Our target is the xylose isomerase-like TIM barrel domain-containing protein from Thermoprotei, possibly just one domain of it.

Target sequence: MKILVGWSIWYGTRNVEEELAKTLENGFDYLEISLAYPWISNEENLVHIISVAKDLGFKIAFHGPWRDIRLGSPYREISESSRAIVSKAISSVVKYEPEYFNVHIISEEITFSEKVKDKVLNEAKKSLNMLQKVSEDTGITITVENNPQGFFSLPSHFNFIENYDSIYFCLDVFRKGNCRDN

Starting minibinder: MREEELEEILRLLDEVEEAYEEFIERLSKSDDPEKRELAEILESEGLEIDVFGIEKGGFAIRFNMEGLSKGPLTVEKIVREFLRFVVSILK

Structure prediction before any mutation:
């Protein structure tokens, strides 16, 4: 059984370079980098951090953009644009040979009517088909993380994963206390 | 969903959560007041830990540090203390 242990950074994380050698020494295997907009006002910092991490022997992974990204929107234009943005993000990082690329499938719909549910699930299926195709073309594993609420919040909402050979499930178990509203 | 993978994800999560609770308890009993303060921060804010499949028979454990940037301690100190403990338990 293979187990990788990693930590995540984003554009606001400080002292990353100083901490890389120490985290490797403590048994971390990989660094997950969030591609949230606006990631690093200068893309050179991203390239530099990845270079330093790889020179030390870290593996790399990514968390895809998710703010304003709605891969499950029933508005076809929104879900189509979301797919284009995510696909471009995956393509931009192929050269780094990431261990995985993590995404959220999000819809803002809160109604439980079957008609709305069917539209959400149809757009999500298109998004999953895109993700599977991109994974096949690039060799990058896709992971899909559950959301706090909605149509893609519980493990039972992810039965579709068995239809996709390159897509794996990321479980986020939200802790008690609601101090994680942010 | 692939049931065997979900079962393993849940098992690993249980192990990590038990290690996390033990880590907090050990910090809270430390003679070092900075470690006791860290325990209080972790108790109130929490450290997000996610478990996922990445291939057949392969898994990742990801530690999210974003929630801890608001504490009085630097991210680097929190990361070092918890990671030494977790690695000692998992590996």
């Amino acid at each position: 059984m293979k187990i990788l242990v990693g930590w995540s950074i984003w554009y606001g994380t400080r002292n990353v370079e100083e901490e890389l050698a120490k985290t490797l020494e403590n048994g971390f295997d990989y660094l997950e980098i969030s591609l949230a907009y606006p990631w690093i006002s200068n893309e050179e910092n991203l390239v530099h951090i990845i270079s330093v991490a790889k020179d030390l022997g870290f593996k790399i992974a990514f968390h895809g953009p998710w703010r304003d990204i709605r891969l499950g929107s029933p508005y076809r234009e929104i879900s189509e644009s979301s797919r284009a943005i995510v696909s471009k993000a995956i393509s931009s990082v192929v050269k780094y040979e990431p261990e995985y690329f993590n995404v959220h499938i999000i819809s803002e719909e809160i109604t439980f009517s079957e008609k709305v549910k069917d539209k959400v699930l149809n757009e999500a299926k298109k998004s999953l088909n895109m993700l599977q195709k991109v994974s096949e073309d690039t060799g990058i594993t896709i992971t899909v993380e559950n959301n706090p609420q909605g149509f893609f919040s519980l493990p039972s909402h992810f039965n579709f994963i068995e239809n996709y050979d390159s897509i794996y499930f990321c479980l986020d178990v939200f802790r008690k206390g609601n101090c994680r509203d942010n | 969903m692939r049931e065997e993978e979900l079962e393993e994800i849940l098992r690993l999560l249980d192990e990590v959560e038990e290690a996390y609770e033990e880590f907090i308890e050990r910090l809270s009993k430390s003679d070092d007041p900075e470690k006791r303060e860290l325990a209080e921060i972790l108790e109130s804010e929490g450290l997000e830990i996610d478990v996922f499949g990445i291939e057949k028979g392969g898994f990742a454990i990801r530690f999210n540090m974003e929630g801890l940037s608001k504490g009085p301690l630097t991210v680097e100190k929190i990361v070092r203390e918890f990671l030494r403990f977790v690695v000692s338990i998992l590996k």

Nothing here is measured in a lab: every structure and every effect is a computed prediction.

We begin with L12I and E76A, in the binder's first and fourth helices. Per the model, they probably lower affinity sharply. Position 12 loses its faint contact with target I3. Alanine 76 escapes the like charge of target E19 and meets T23, N26 and F28, but the pose shifts and a backbone hydrogen bond to target S8 goes. The starting binder remains our reference.

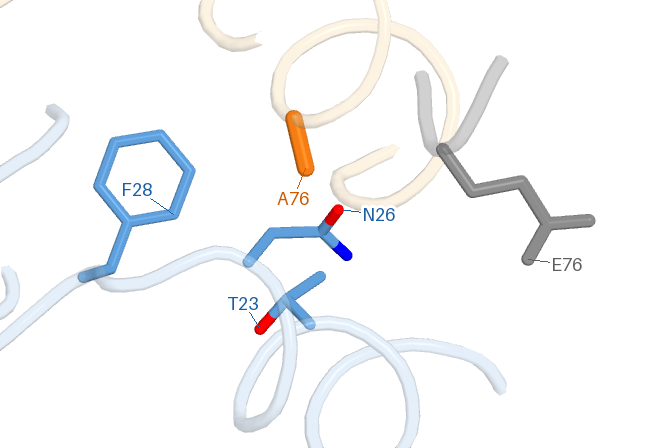
E76A near target T23, N26 and F28, with the old binder laid onto the new pose; old side chains are gray, new ones orange and target residues blue. Here and below, any dashes link polar atoms that lie close in one sampled model; the discussion ignores those that don't recur across predictions.

Next, G53H and R62K, in the first and second strands, against the reference: the predicted advantage goes to the reference. Histidine adds packing against target Y168. Arginine 62 forms salt bridges with target E32 and E145, whereas lysine keeps only E32, perhaps lacking arginine's broad charged tip.

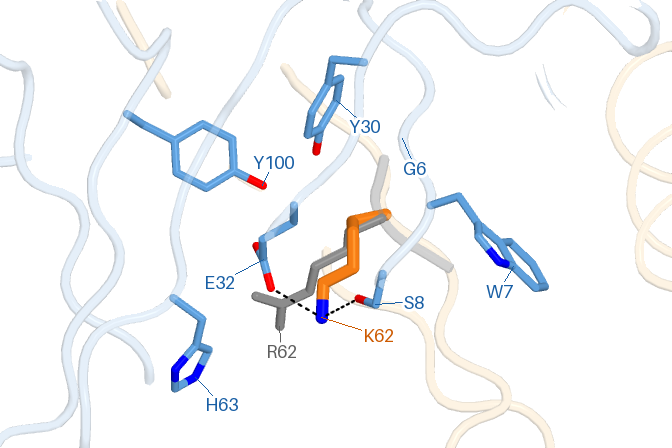
R62K with target residues including S8, Y30 and E32.

For I54L and A60T, again one in each strand, the model expects binding to fall steeply. Isoleucine rests on target L4 and Y100; leucine loses both, along with a backbone bond to T141. Threonine still touches target Y30, but the pose moves and backbone pairing with K2 and F169 breaks, suggesting these strands need a close fit.

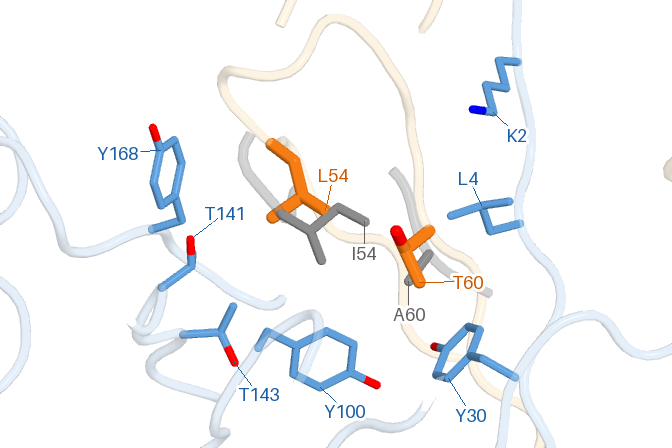
I54L and A60T with target residues including L4, Y30, Y100 and T141.

Now E17R in the first helix, with F52A in the first strand. Seemingly, this design's predicted affinity is higher than the reference's. Glutamate 17 has no lasting contact, while arginine lays its long chain against target F174. Alanine gives up target Y100 but keeps T143 and C170, and binder E48 gains a salt bridge with target R175. Less bulk may let the strand settle, though we cannot divide the credit. This becomes the reference.

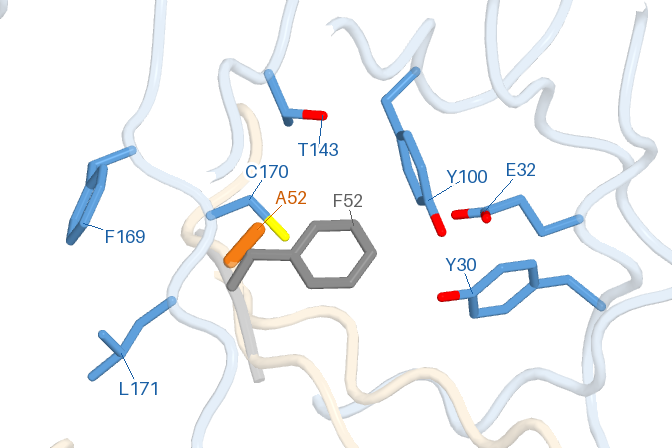
F52A with target residues including Y100, T143 and C170.

Swapping in I9Q and L47D is predicted to leave a far weaker binder. In the reference, I9 on the first helix touches target M1, and L47 on the first strand touches F174. The variant has no reliable pose, but polar groups plausibly suit these greasy contacts poorly.

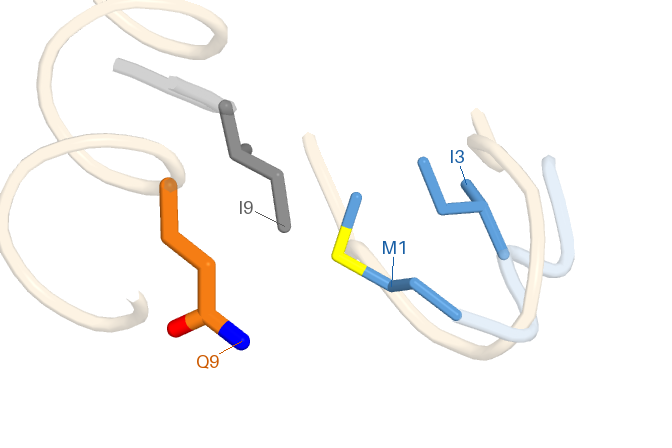
I9Q laid onto the earlier pose, beside target M1 and I3.

Per the model, A60L in the second strand and L68R in the third helix probably cut affinity heavily. Leucine 60 adds target L4 to its neighbors Y30 and Y100. Arginine 68, however, loses both the packing on target W7 and the backbone bond to R14, a poor trade, it appears.

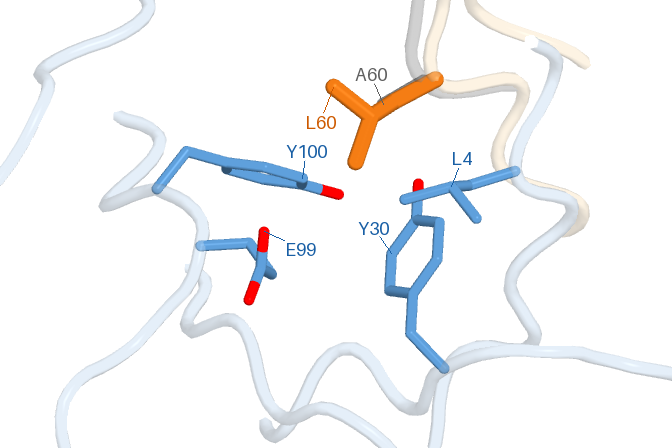
A60L with target L4, Y30, E99 and Y100.

Set I49L and L90D against the reference, and the reference has a large predicted advantage. I49, in the first strand, pairs with and packs against target V173 and F174; L90, in the fourth helix, covers target V5. With no trustworthy new pose, we can only suspect the loss of a strand-friendly branched residue, or a charge placed against valine.

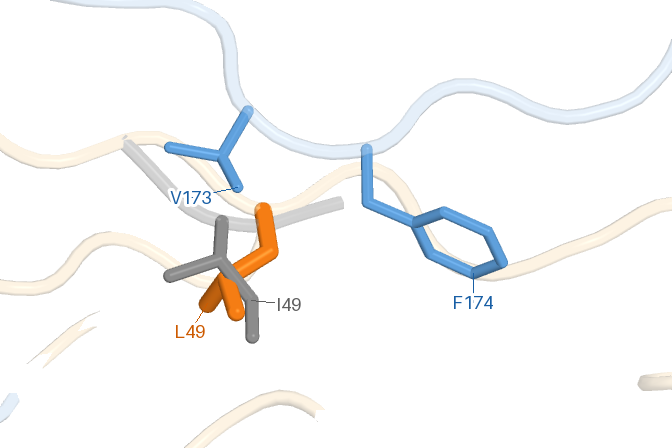
I49L with target V173 and F174.

For V87E and L90Y, both in the fourth helix, the model expects a large drop in binding. Valine sits against target G27 and F28, and leucine against V5. Neither newcomer holds a contact, and the pose shifts. This patch seems to prefer modest aliphatic side chains.

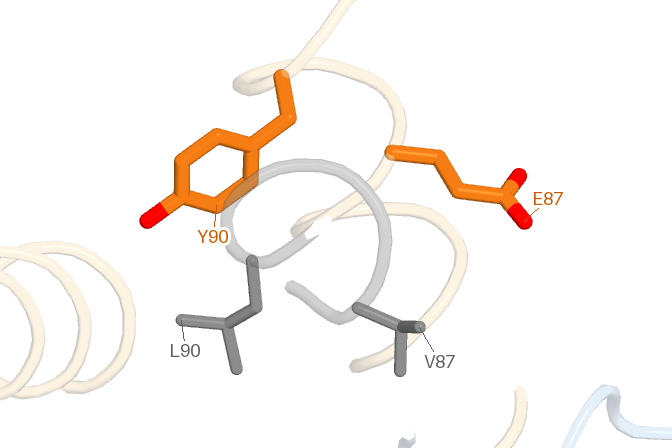
V87E and L90Y, with the old binder laid onto the new pose and no target residue close enough to draw.

With E5D and K70M, in the first and third helices, predicted affinity appears far lower than the reference's. Aspartate still touches target M1, and methionine gains W10 where lysine only grazes R14. Yet binder L68 and S69 lose their hydrogen bonds to the target's G12 and R14 loop, which may be the cost.

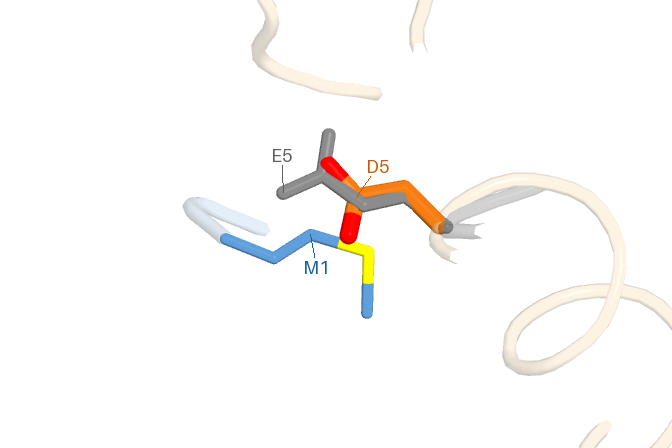
E5D beside target M1.

Swapping in I9V and G53R should, by prediction, leave a roughly equal binder. Valine preserves the first helix's contact with target M1. On the first strand, arginine gains target Y168 while binder E55 lets go of Y168 and T141, so gains and losses may cancel. We keep the reference.

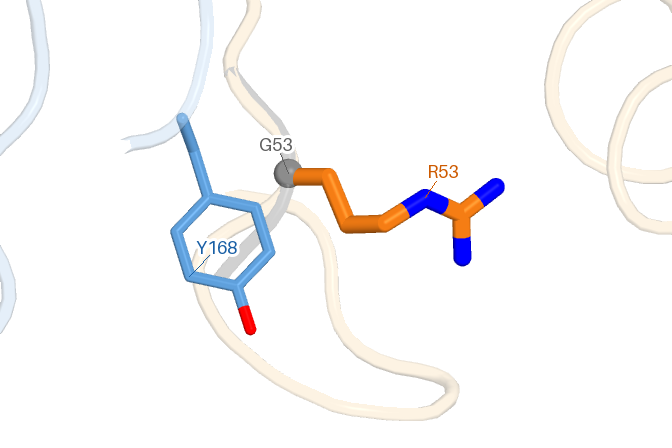
G53R beside target Y168.

Per the model, L13M in the first helix and F59V in the second strand probably weaken binding greatly. Methionine firms up contact with target V173. Valine retains target M1 and the backbone bonds to K2 and L4, and adds I3. Binder E55 loses its contacts here too, but as that also happens in the tie, the drop is largely unexplained.

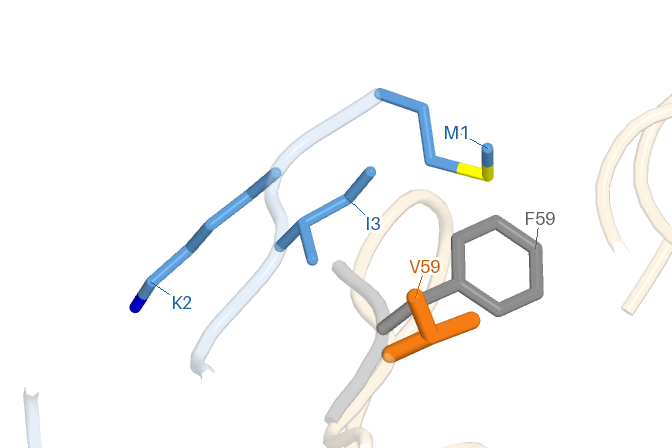
F59V with target M1, K2 and I3.

V51F and E76D versus the reference: in predicted binding, advantage to the reference. Phenylalanine keeps the first strand's backbone bond to target L171 but loses valine's packing on V173. In the fourth helix, aspartate keeps the salt bridge with target K22 without glutamate's packing. Both seem to fit less snugly.

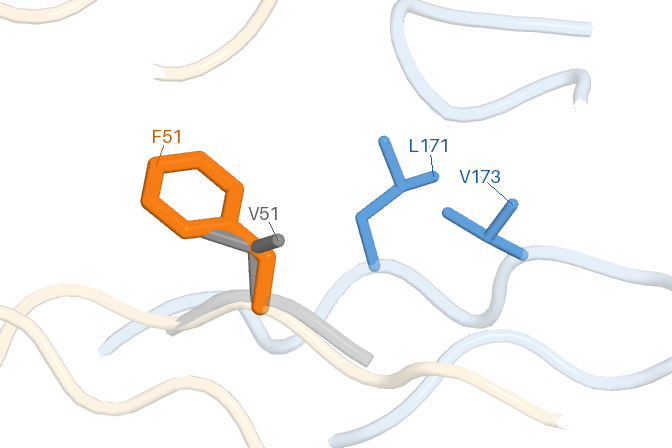
V51F with target L171 and V173.

For F59K and S69N, the model expects binding to fall a long way. Lysine maintains the second strand's contacts with target M1, K2 and L4. In the third helix, asparagine loses serine's hydrogen bond to target G12, and binder G71 and L73 release R14. That loop may matter, or the missing aromatic ring may.

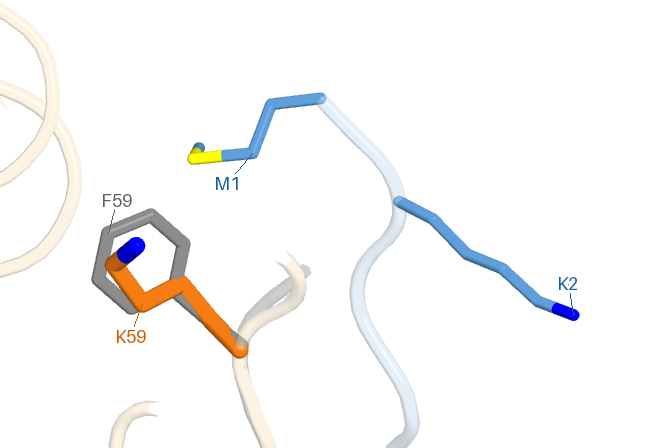
F59K with target M1 and K2.

Take A52V with E76M. Their computed affinity looks far lower than the reference's, and no dependable pose emerges. Methionine cannot form the fourth helix's salt bridge with target K22. On the first strand, valine may crowd T143 and C170 of the target, consistent with the earlier gain when phenylalanine gives way to alanine.

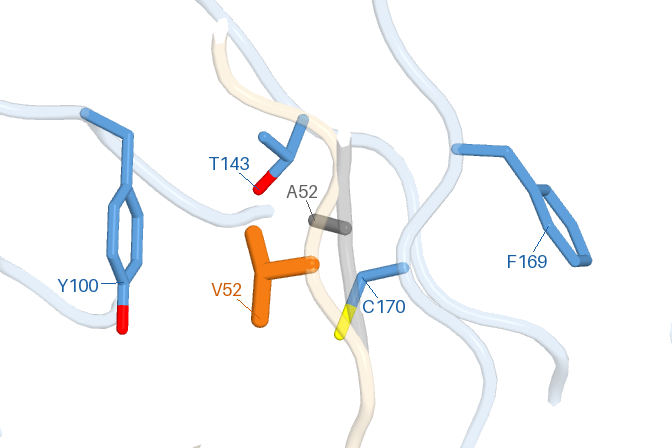
A52V with target Y100, T143, F169 and C170.

Swapping in E55D and R84D is expected to leave a much weaker binder. E55, on the first strand, hydrogen-bonds to target T141 and leans on Y168; R84, on the fourth helix, leans on N26. The aspartates only brush these partners, presumably being too short.

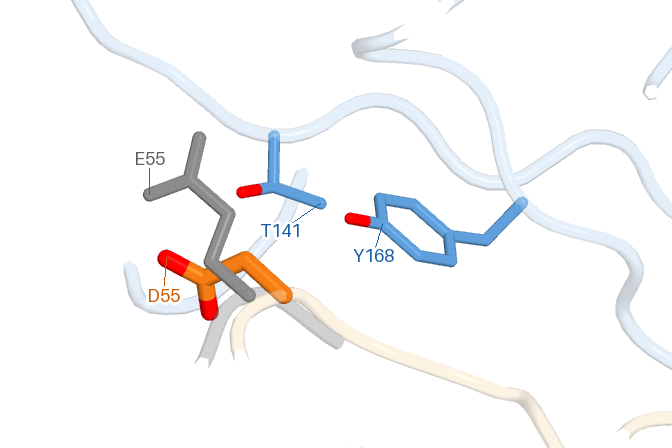
E55D with target T141 and Y168.

Per the model, G46D and E48Y, both in the first strand, probably lower affinity. Tyrosine still packs against target R175 but cannot form a salt bridge. Aspartate 46 takes that bridge over, while losing glycine's backbone pairing with target K176. Moving the charge apparently does not compensate.

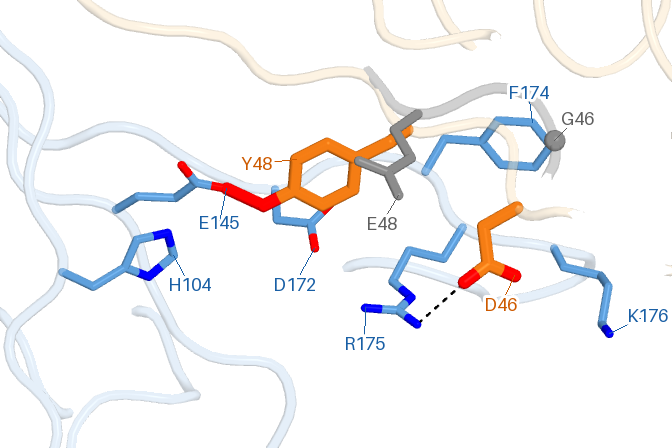
G46D and E48Y with target residues including D172, R175 and K176.

E48D and N64S, in the first and second strands, versus the reference: the predicted advantage goes to the variant. Aspartate retains the packing and salt bridge with target R175, despite nearing the like-charged D172. Serine touches target S8 more lightly than asparagine. Elsewhere, binder L10 gains target V173 and binder R80 bridges to target E19, which may help, though neither replacement is tested alone. This becomes the reference.

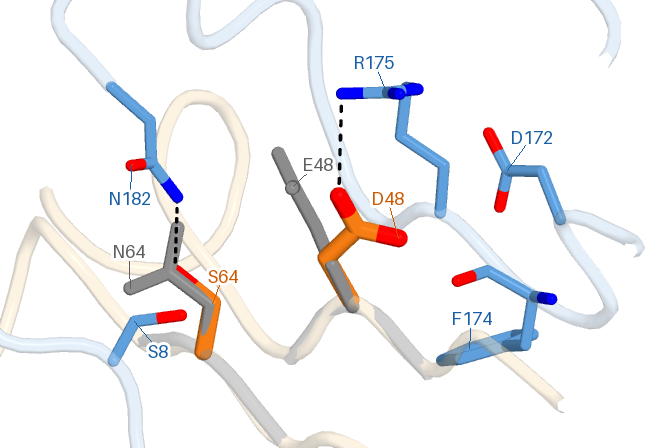
E48D and N64S with target residues including S8, D172 and R175.

For I9F and V75F, in the first and fourth helices, the model expects binding to fall sharply. Phenylalanine 9 touches target M1 and I3 just as isoleucine does, and position 75 has no lasting target contact either way. Binder Y20 and E43 lose target K176, so the added bulk may disturb the binder's own packing.

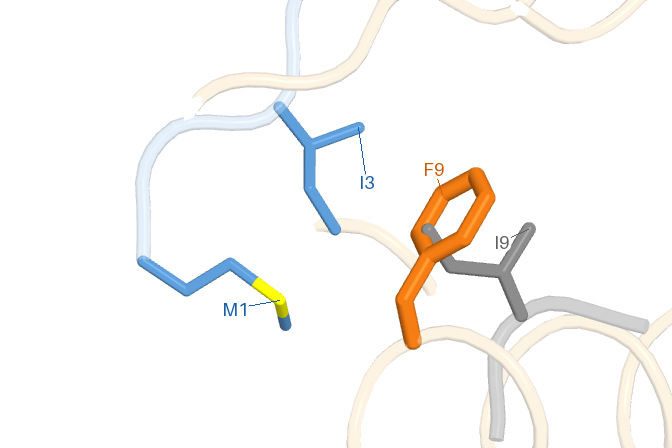
I9F with target M1 and I3.

The best design overall therefore carries E17R, F52A, E48D and N64S. Its interface is confidently modelled, and its predicted binding is far better than the start's.

Final sequence: MREEELEEILRLLDEVREAYEEFIERLSKSDDPEKRELAEILESEGLDIDVAGIEKGGFAIRFSMEGLSKGPLTVEKIVREFLRFVVSILK

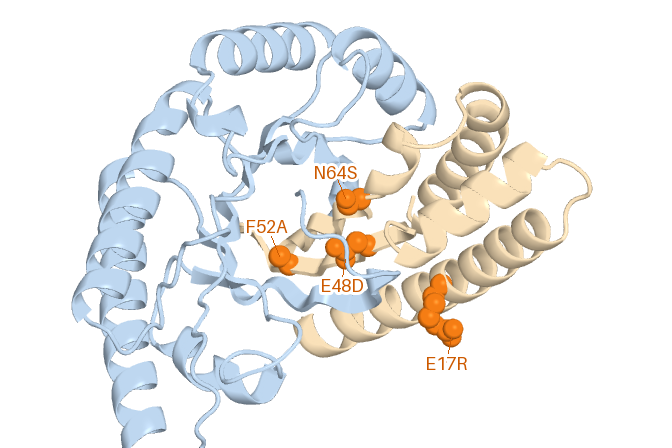
The whole final complex, target pale blue and binder pale orange, with side chains that differ from the start as orange spheres.

So what does this target want? The predictions favor two binder strands making backbone bonds: positions 46 to 51 with the target's L171 to K176 stretch, and 59 to 63 with K2 to S8. Along them, they favor glycine at 46, hydrophobic L47, I49 and V51, alanine at 52 and 60, and F59. Charges meet partners: an acid at binder 48 for target R175, arginine at 62 for E32, and glutamate at 76 for K22.

Around the strands, they favor a medium aliphatic residue at binder 9 for target M1, arginine at 17 for F174, L68 and S69 for W7 and the R14 loop, and V87 and L90 for F28 and V5. Since replacements come in pairs, each preference is an inference. The predictions argue against charges on hydrophobic patches, extra bulk at 9, 51 or 52, and shortening the side chains at 55 and 84.